# Changing a nanobody against the DNA-binding protein Ner

The target is the bacterial DNA-binding protein Ner.

Target sequence: MNGNEVINHVDWHRIDIVAAIHKAGFTMRELSTAAGLAPDTLKNALHRHYPKGERIIADVLGTMPEHIWPSRYSYKRRM

Starting nanobody, numbered sequentially rather than by an antibody scheme: EVQLVESGGGVVQPGGSLRLSCVASRINFRIAVMAWYRQTPGNQRDWLATINKLDITKYADSVKGRFTVSRDNAKNTVYLQMNSLRPEDTALYYCRDLILQYWGQGTLVTVSS

Predicted starting complex, target first:
Amino acid sequence: MNGNEVINHVDWHRIDIVAAIHKAGFTMRELSTAAGLAPDTLKNALHRHYPKGERIIADVLGTMPEHIWPSRYSYKRRM
Amino acid sequence: EVQLVESGGGVVQPGGSLRLSCVASRINFRIAVMAWYRQTPGNQRDWLATINKLDITKYADSVKGRFTVSRDNAKNTVYLQMNSLRPEDTALYYCRDLILQYWGQGTLVTVSS
């Protein structure tokens, strides 16, 4: 096994994700309801793999889901 | 139903300019996060620019300095001003609502002499 730290495996901390969303002008709950979801639904992406929510968050932040959560997407990157 | 309609595409010479428009209906446009993408045959859609409700913009390196995204909340419209156009800018251009994950139908831009 490669003993090097997996540089492409460092997920953003949840606090940093929420802060970035706030800088974009939303609370997590506001973004969730703006997306047509229940107020507490989008935050599930902070805790577990939720591809739809991850796409919404990443797109709003101007990046890719695999850049925020590399641990959730590592197989696809290797292919 | 939510509908995004692009317009303003056409044929233009290299070095020319075009302004694309995207009119959104049945969305809360004031809070929308809108983006422009483009697609050439056989390729994925490439992100170009994003504008959020605070008028904060981001651009792909390939268009930075040449393209400007803006919006008009009174008209529920997002714009892409494209300057210094090149043949490689020839593509089908889409707008997208990034919160609702909705795509428009696209407008064709052709840059040729």
């Amino acid at each position: 096994m490669n003993g090097n730290e997996v540089i492409n495996h460092v997920d953003w901390h949840r606090i940093d994700i929420v802060a970035a969303i706030h800088k974009a002008g939303f609370t997590m709950r506001e973004l969730s309801t703006a997306a047509g979801l229940a107020p507490d639904t989008l935050k599930n992406a902070l805790h577990r793999h939720y591809p739809k929510g991850e796409r919404i968050i990443a797109d709003v932040l101007g990046t890719m889901p695999e850049h925020i959560w590399p641990s959730r997407y590592s197989y696809k990157r290797r292919m | 139903e939510v509908q995004l309609v692009e317009s303003g595409g056409g044929v233009v010479q290299p070095g020319g300019s075009l302004r694309l428009s995207c009119v959104a209906s049945r969305i809360n446009f004031r809070i929308a996060v809108m983006a422009w993408y483009r697609q050439t045959p056989g390729n994925q859609r490439d992100w170009l620019a994003t504008i959020n409700k605070l008028d904060i913009t981001k651009y792909a390196d390939s268009v930075k300095g040449r393209f400007t995204v803006s919006r008009d909340n009174a008209k529920n419209t997002v714009y892409l001003q494209m300057n210094s156009l090149r043949p490689e800018d020839t593509a089908l251009y889409y707008c997208r609502d990034l919160i609702l994950q909705y795509w428009g139908q696209g407008t064709l831009v052709t840059v040729s002499s």

All structures and binding effects here are computed predictions, and none is an experimental finding.

## Step 1: Q101M

Gln101, in the binder's CDR3 loop, rests against the target's Ile56 and hydrogen-bonds to its Asp59. There is reason to expect that Q101M makes binding much weaker. The variant has no reliably predicted position on the target. Methionine can pack but cannot donate a hydrogen bond, so losing the link to Asp59 is a likely cause. The starting sequence remains the working design.

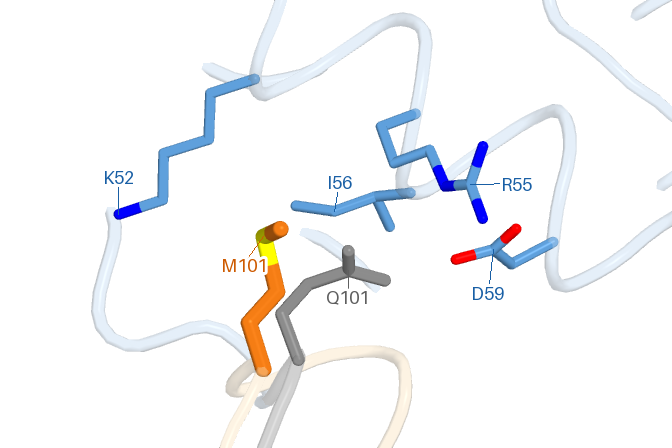
Q101M near the target's Arg55, Ile56 and Asp59, with the old side chain gray, the new one orange and target residues blue. Dashes in these pictures mark polar contacts in a single prediction; the text counts only contacts that most of the models share.

## Step 2: L98F

Leu98, also in CDR3, lies against the target's Asp59. Predicted binding strength for the L98F variant is far lower than for the working design. No dependable complex emerges, perhaps because a broad, rigid ring is hard to accommodate here. Leucine stays.

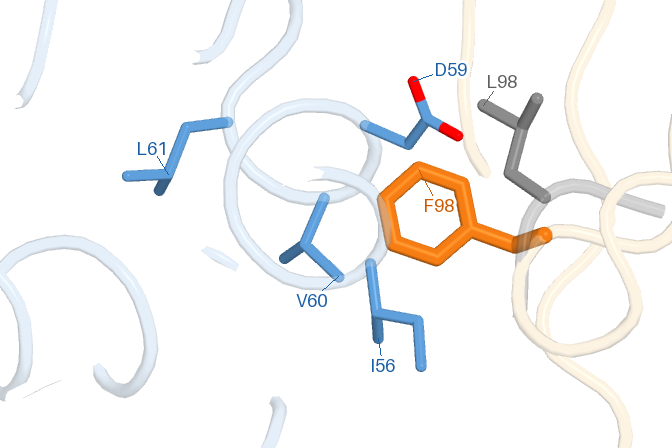
L98F with the target's Ile56, Asp59, Val60 and Leu61.

## Step 3: L100P

The binder's Leu100, in CDR3, contacts Ala35 on a target helix. Carrying L100P, the nanobody is probably a much weaker binder, and its placement becomes uncertain. Proline restricts the backbone and removes its amide hydrogen, so it may distort the loop as well as give up leucine's packing. The change is dropped.

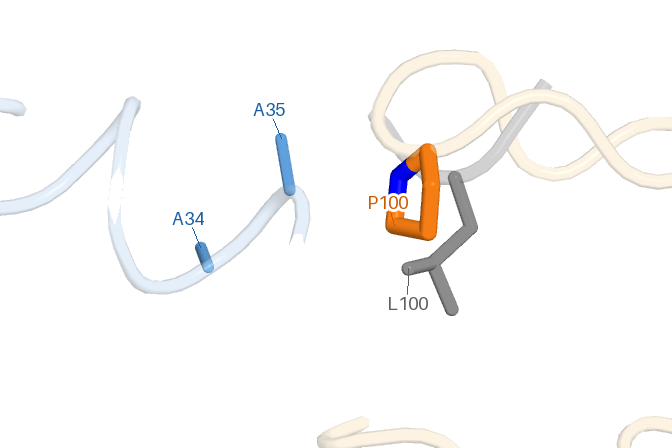
L100P overlaid on the earlier design's pose, by the target's Ala34 and Ala35.

## Step 4: N52G

Asn52, in the binder's CDR2, only grazes the target's Ala24. N52G is expected to weaken binding greatly, and it is not kept. The model cannot place this variant with confidence. So faint a contact does not explain the loss, though asparagine may support a loop shape that flexible glycine cannot hold.

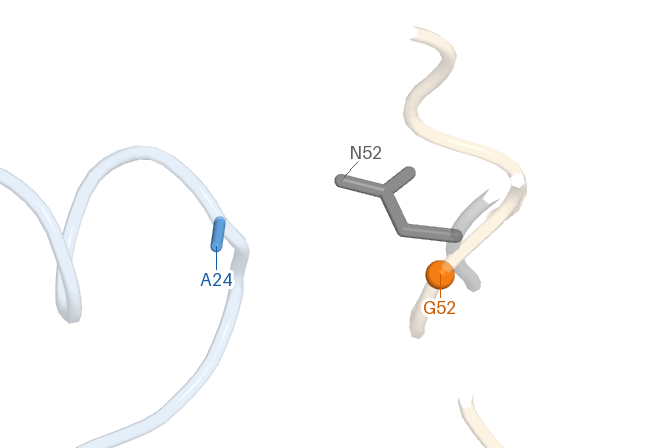
N52G beside the target's Ala24.

## Step 5: L54I

Leu54 of CDR2 sits against Gly25 in a target loop. Modelled binding for L54I is weaker than for the working design. The isoleucine merely brushes the target's Lys23, Ala24 and Gly25. It has the same atoms as leucine but branches closer to the backbone, which may keep it from settling on this surface. Leucine is retained.

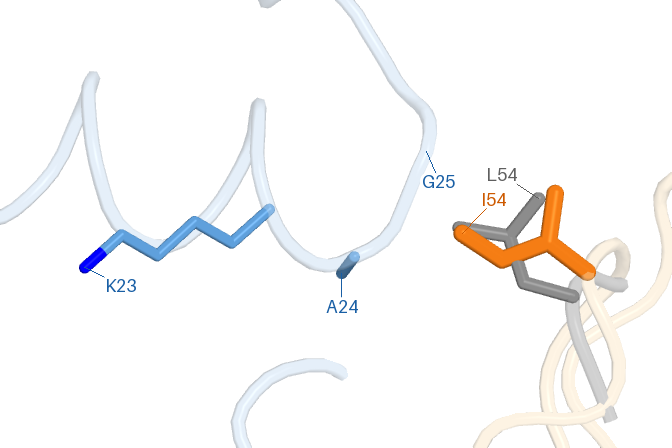
L54I with the target's Lys23, Ala24 and Gly25.

## Step 6: L54R and L100H

Two binder leucines change together: Leu54, on the target's Gly25, and Leu100, on its Ala35. With L54R and L100H, the nanobody probably binds far less well, and no trustworthy arrangement is found. Both changes put polar groups where hydrocarbon packed, but their effects cannot be separated. Neither is kept.

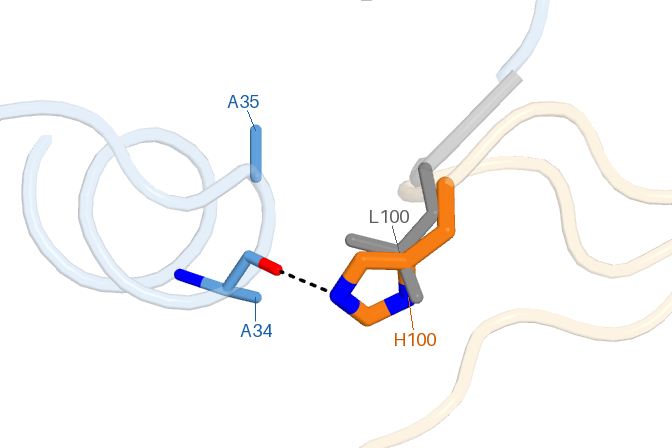
L100H near the target's Ala34 and Ala35.

## Step 7: L100A

This change trims the binder's Leu100, which touches the target's Ala35, to a methyl group. There is reason to expect much weaker binding from L100A. Its docking is unresolved. Alanine lacks proline's backbone constraints, so the result suggests that the leucine side chain itself matters. Leu100 stays.

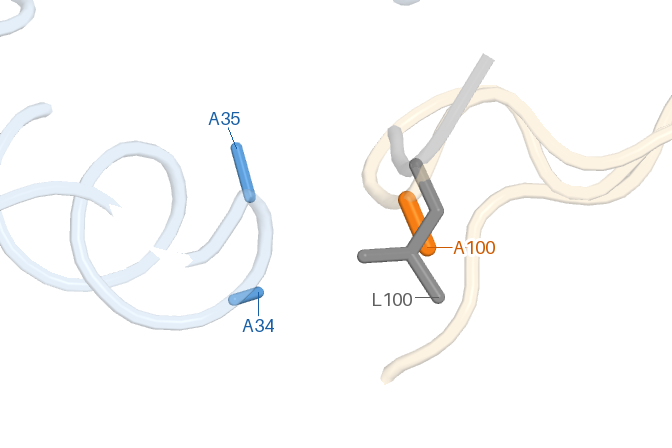
L100A facing the target's Ala34 and Ala35.

## Step 8: I99A and L100F

Ile99 of CDR3 nestles among the target's Phe26, Leu31, Ala34 and Ala35, while its neighbour Leu100 touches Ala35. Predicted binding for I99A with L100F falls far below that of the working design. The pair yields no credible complex and is discarded. Shrinking residue 99 could vacate a hydrophobic patch, and the ring at 100 could fit poorly, but this step cannot tell which matters.

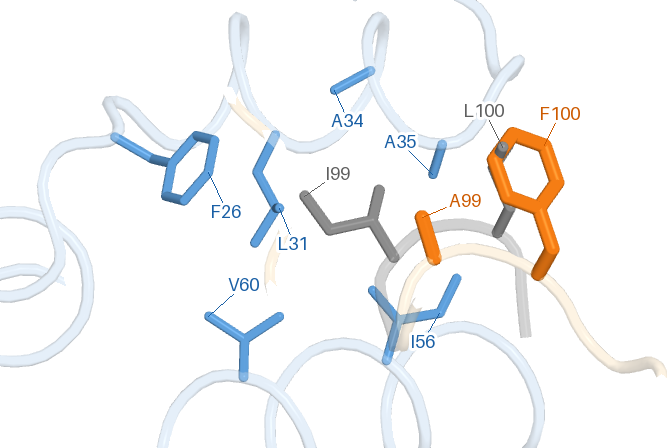
I99A and L100F overlaid on the earlier design's pose, with the target's Phe26, Leu31, Ala34 and Ala35.

## Step 9: K53I

Lys53 in CDR2 lies along the target's Gly25 and Phe26 and hydrogen-bonds to the Gly25 backbone. Carrying K53I, the nanobody is probably a far weaker binder. Where it would sit is unclear. Lysine offers a long hydrocarbon stem and a polar tip, and isoleucine likely lacks both the reach and the bonding this loop calls for. Lysine remains.

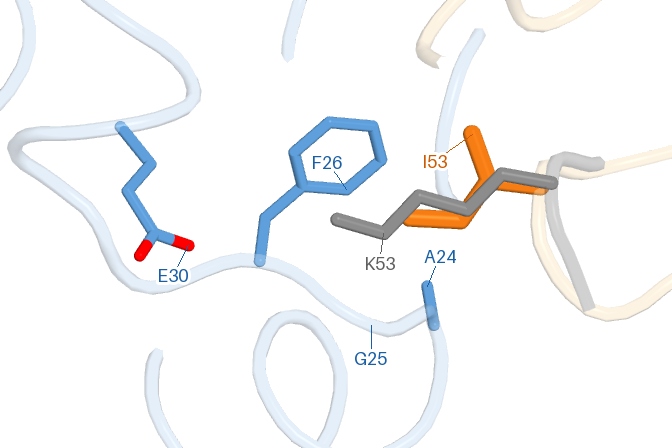
K53I overlaid on the earlier design's pose, near the target's Ala24, Gly25 and Phe26.

## Step 10: R96K

Arg96 in CDR3 forms a salt bridge, a pairing of opposite charges, with the target's Asp59. R96K is expected to strengthen binding, and the variant becomes the working design. Lys96 keeps the bridge, while elsewhere the binder's Leu54 comes away from the target's Gly25. The contacts do not explain the gain, although lysine's smaller charged tip may fit more easily.

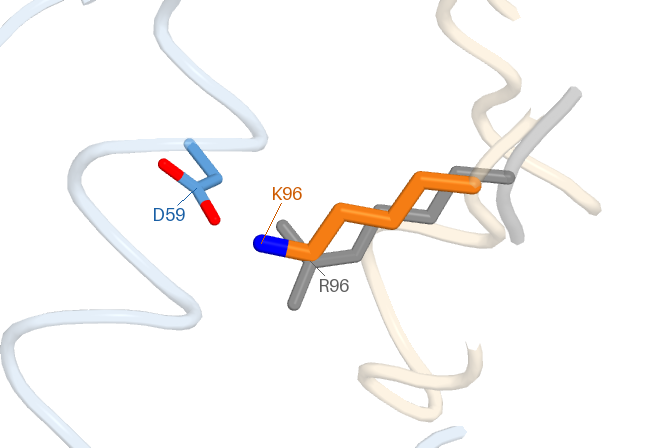
R96K with the target's Asp59.

## Step 11: L100S

In the new working design, the binder's Leu100 still rests on the target's Ala35. Modelled binding strength for L100S is lower. Serine only skims the target's Ala34 and Ala35, consistent with lost hydrophobic packing. Size alone does not explain why the penalty is milder than for alanine, which was tried before R96K. Leucine stays.

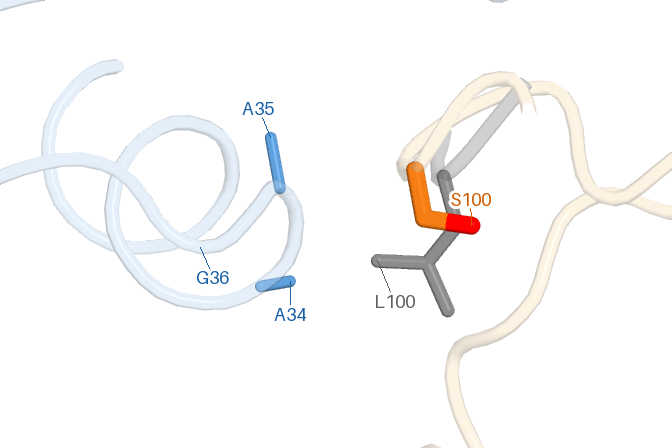
L100S with the target's Ala34, Ala35 and Gly36.

## Step 12: I99F

The binder's Ile99, surrounded by the target's Phe26, Leu31, Ala34 and Ala35, now changes by itself. With I99F, binding is probably much weaker, and the model settles on no reliable complex. Phenylalanine is hydrophobic too, so the likely problem is the size or shape of its ring. The change is set aside.

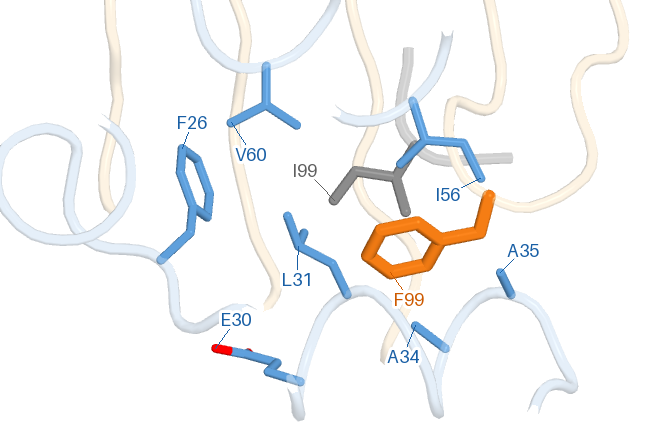
I99F among the target's Phe26, Leu31, Ala34, Ala35 and Val60.

## Step 13: V33R and I99L

Val33 in CDR1 packs against the target's Phe26 and Val60, and the binder's Ile99 meets Phe26, Leu31, Ala34 and Ala35. There is reason to expect that V33R with I99L weakens binding greatly. The binding position is left in doubt. Arginine brings charge and bulk to a hydrophobic spot, and leucine alters the branching at 99, so either could be responsible. Both are dropped.

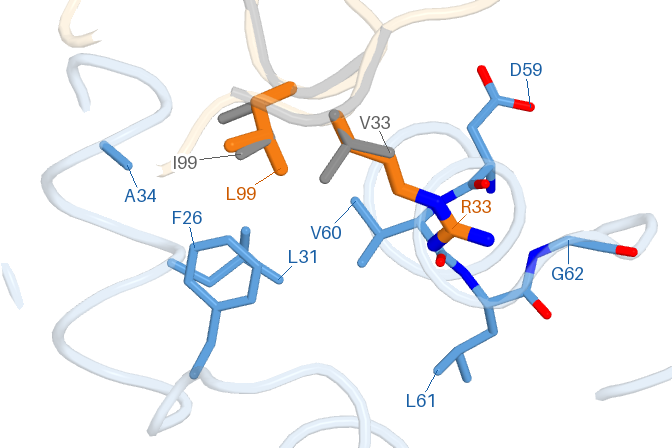
V33R and I99L overlaid on the earlier design's pose, with the target's Phe26, Leu31, Ala34 and Val60.

## Step 14: L98E

The binder's Leu98 places an uncharged side chain against the target's Asp59. Predicted binding for L98E is far weaker than for the working design. Glu98 still contacts Asp59, but now two negative charges sit close together. Their repulsion is the likely cost, and the change is not carried forward.

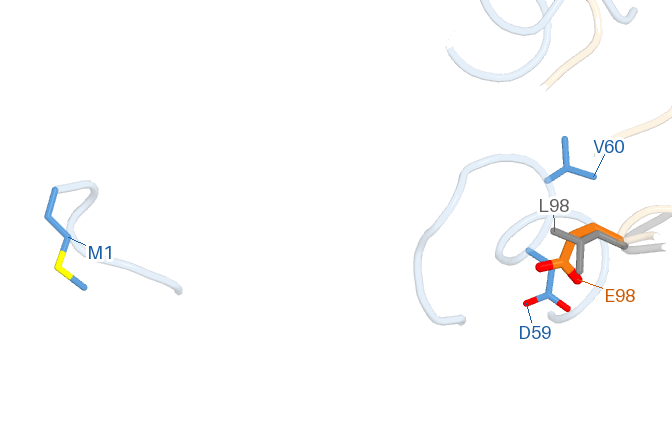
L98E near the target's Asp59 and Val60.

## Step 15: I99S

Serine replaces the binder's Ile99 at its contact with the target's Phe26, Leu31, Ala34 and Ala35. Carrying I99S, the nanobody is probably a much weaker binder, with no convincing placement. A small polar group would leave this hydrophobic patch poorly covered. Together with I99F, this suggests that the site needs both nonpolar character and a close fit. Isoleucine stays.

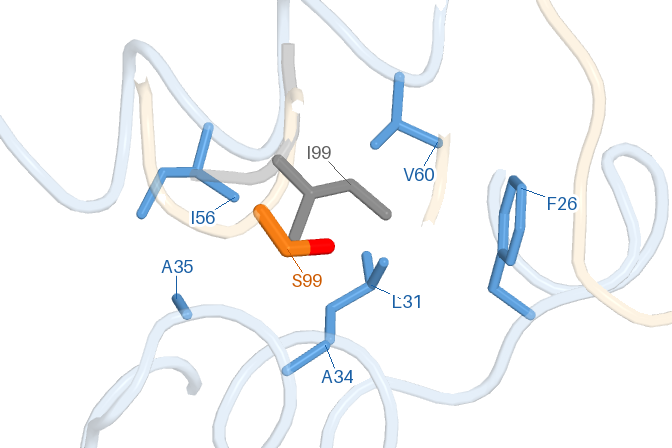
I99S with the target's Phe26, Leu31, Ala34 and Ala35.

## Step 16: I31F and L54I

In the working design, Ile31 of CDR1 leans on the target's Phe26, and Leu54 of CDR2 on its Ala24. I31F with L54I is expected to make binding far weaker. Phe31 only grazes the target's Phe26 and Glu30, Ile54 has no lasting contact, and the binder's Val33 loses the target's Val60. L54I was already unfavorable alone on the starting design, so the ring's share is uncertain. Neither change is kept.

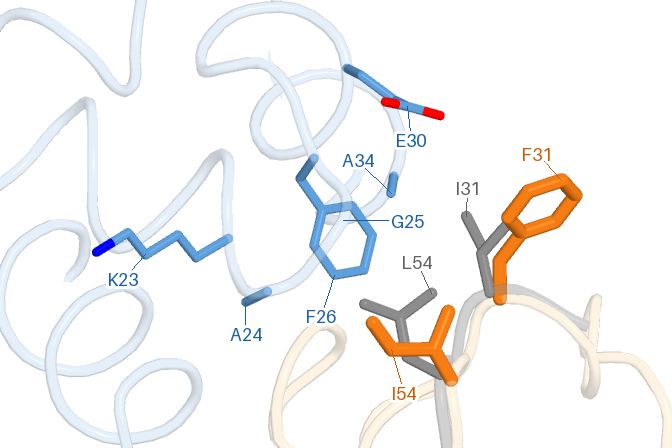
I31F and L54I with the target's Ala24, Gly25, Phe26 and Glu30.

## Step 17: N52S

The binder's Asn52 makes just a glancing contact with the target's Ala24. Computed binding strength for N52S is lower than for the working design. Ser52 has no consistent contact with the target. As with glycine, the loss may reflect a role for asparagine in shaping CDR2, which the contacts cannot confirm. Asparagine remains.

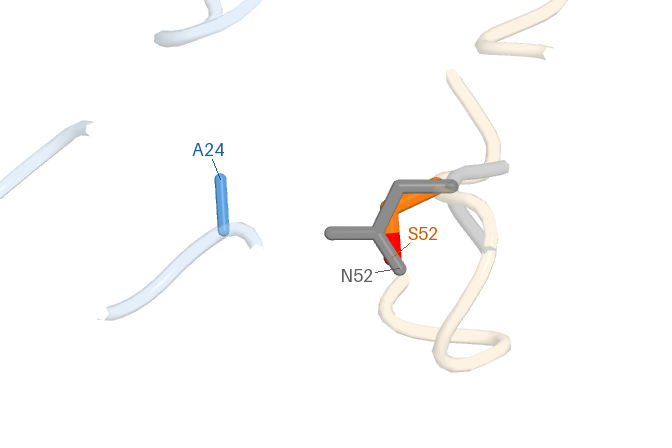
N52S beside the target's Ala24.

## Step 18: L98M

Methionine replaces the binder's Leu98, which lies on the target's Asp59. With L98M, the nanobody is probably a stronger binder, and this becomes the working design. Met98 keeps the Asp59 contact, and the binder's Leu54 regains the target's Gly25. An uncharged, unbranched side chain may be easier to accommodate here than leucine, phenylalanine or glutamate.

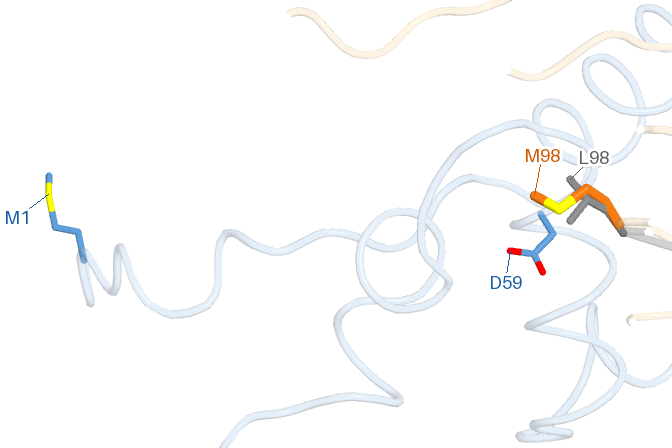
L98M with the target's Met1 and Asp59.

## Step 19: R30S and M98A

Arg30 in CDR1 has no persistent contact with the target, while the binder's Met98 rests on the target's Asp59. There is reason to expect that R30S with M98A strengthens binding, and both are carried forward.

Ser30 also makes no lasting contact, whereas Ala98 touches the target's Asp59 and Val60. In the binder's framework, Tyr37 gains a hydrogen bond to Asp59 and Trp47 meets the target's Gly62. Lys58 of CDR2 also reaches Gly62, while the binder's Leu54 leaves Gly25. Less bulk at 98 may let the surfaces draw closer, but neither change is tested alone, so the credit belongs to the pair.

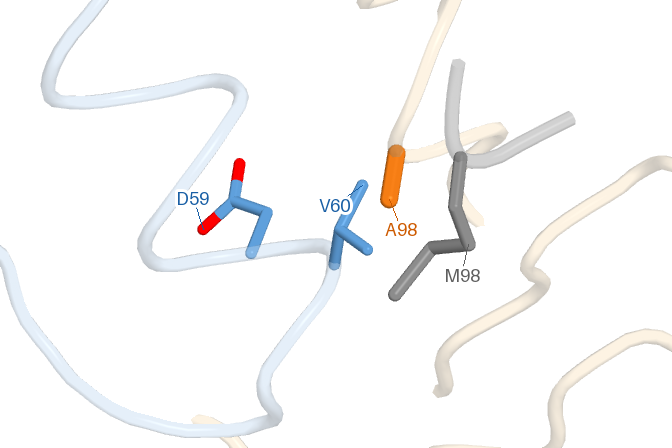
M98A with the target's Asp59 and Val60.

## The resulting design

The best design overall differs from the start by R30S, R96K and L98A. It is predicted to bind much more strongly than the starting nanobody, and its interface is modelled with confidence.

Final sequence: EVQLVESGGGVVQPGGSLRLSCVASRINFSIAVMAWYRQTPGNQRDWLATINKLDITKYADSVKGRFTVSRDNAKNTVYLQMNSLRPEDTALYYCKDAILQYWGQGTLVTVSS

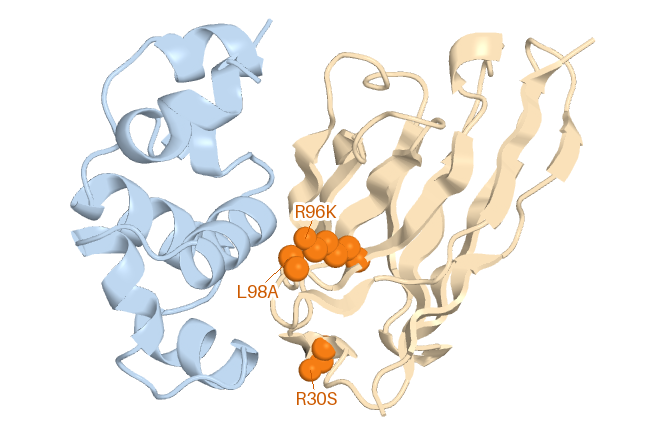
The whole final complex, with the target pale blue, the binder pale orange and side chains that differ from the start as orange spheres.

## What this target wants from a binder

The predictions favor well-fitted aliphatic side chains on the target's hydrophobic surface. The binder's Ile99 covers Phe26, Leu31, Ala34 and Ala35, its Leu100 adds to the Ala35 contact, and its Val33 meets Phe26 and Val60. Every variant that alters one of these three is predicted to bind less well, although Val33 is never changed alone.

Around the target's Asp59, the predictions favor a positive charge at binder position 96, with lysine preferred to arginine, even though Lys96 ends up near the target's like-charged Arg55. Gln101 and Tyr37 supply hydrogen bonds to the same aspartate. Position 98 appears to suit an uncharged, unbranched residue: methionine, or alanine in combination with Ser30.

In CDR2, the models favor keeping Lys53, which bonds to the target's Gly25 backbone, along with Leu54, now on its Ala24, and Asn52. The binder's Lys58 bonds to the backbone of the target's Leu61 and joins Trp47 at Gly62, though neither is varied.

The predictions argue against an acid beside the target's Asp59, aromatic rings at binder positions 98 and 99, small residues at 99 or 100, proline at 100, and nonpolar replacements for Lys53 or Gln101.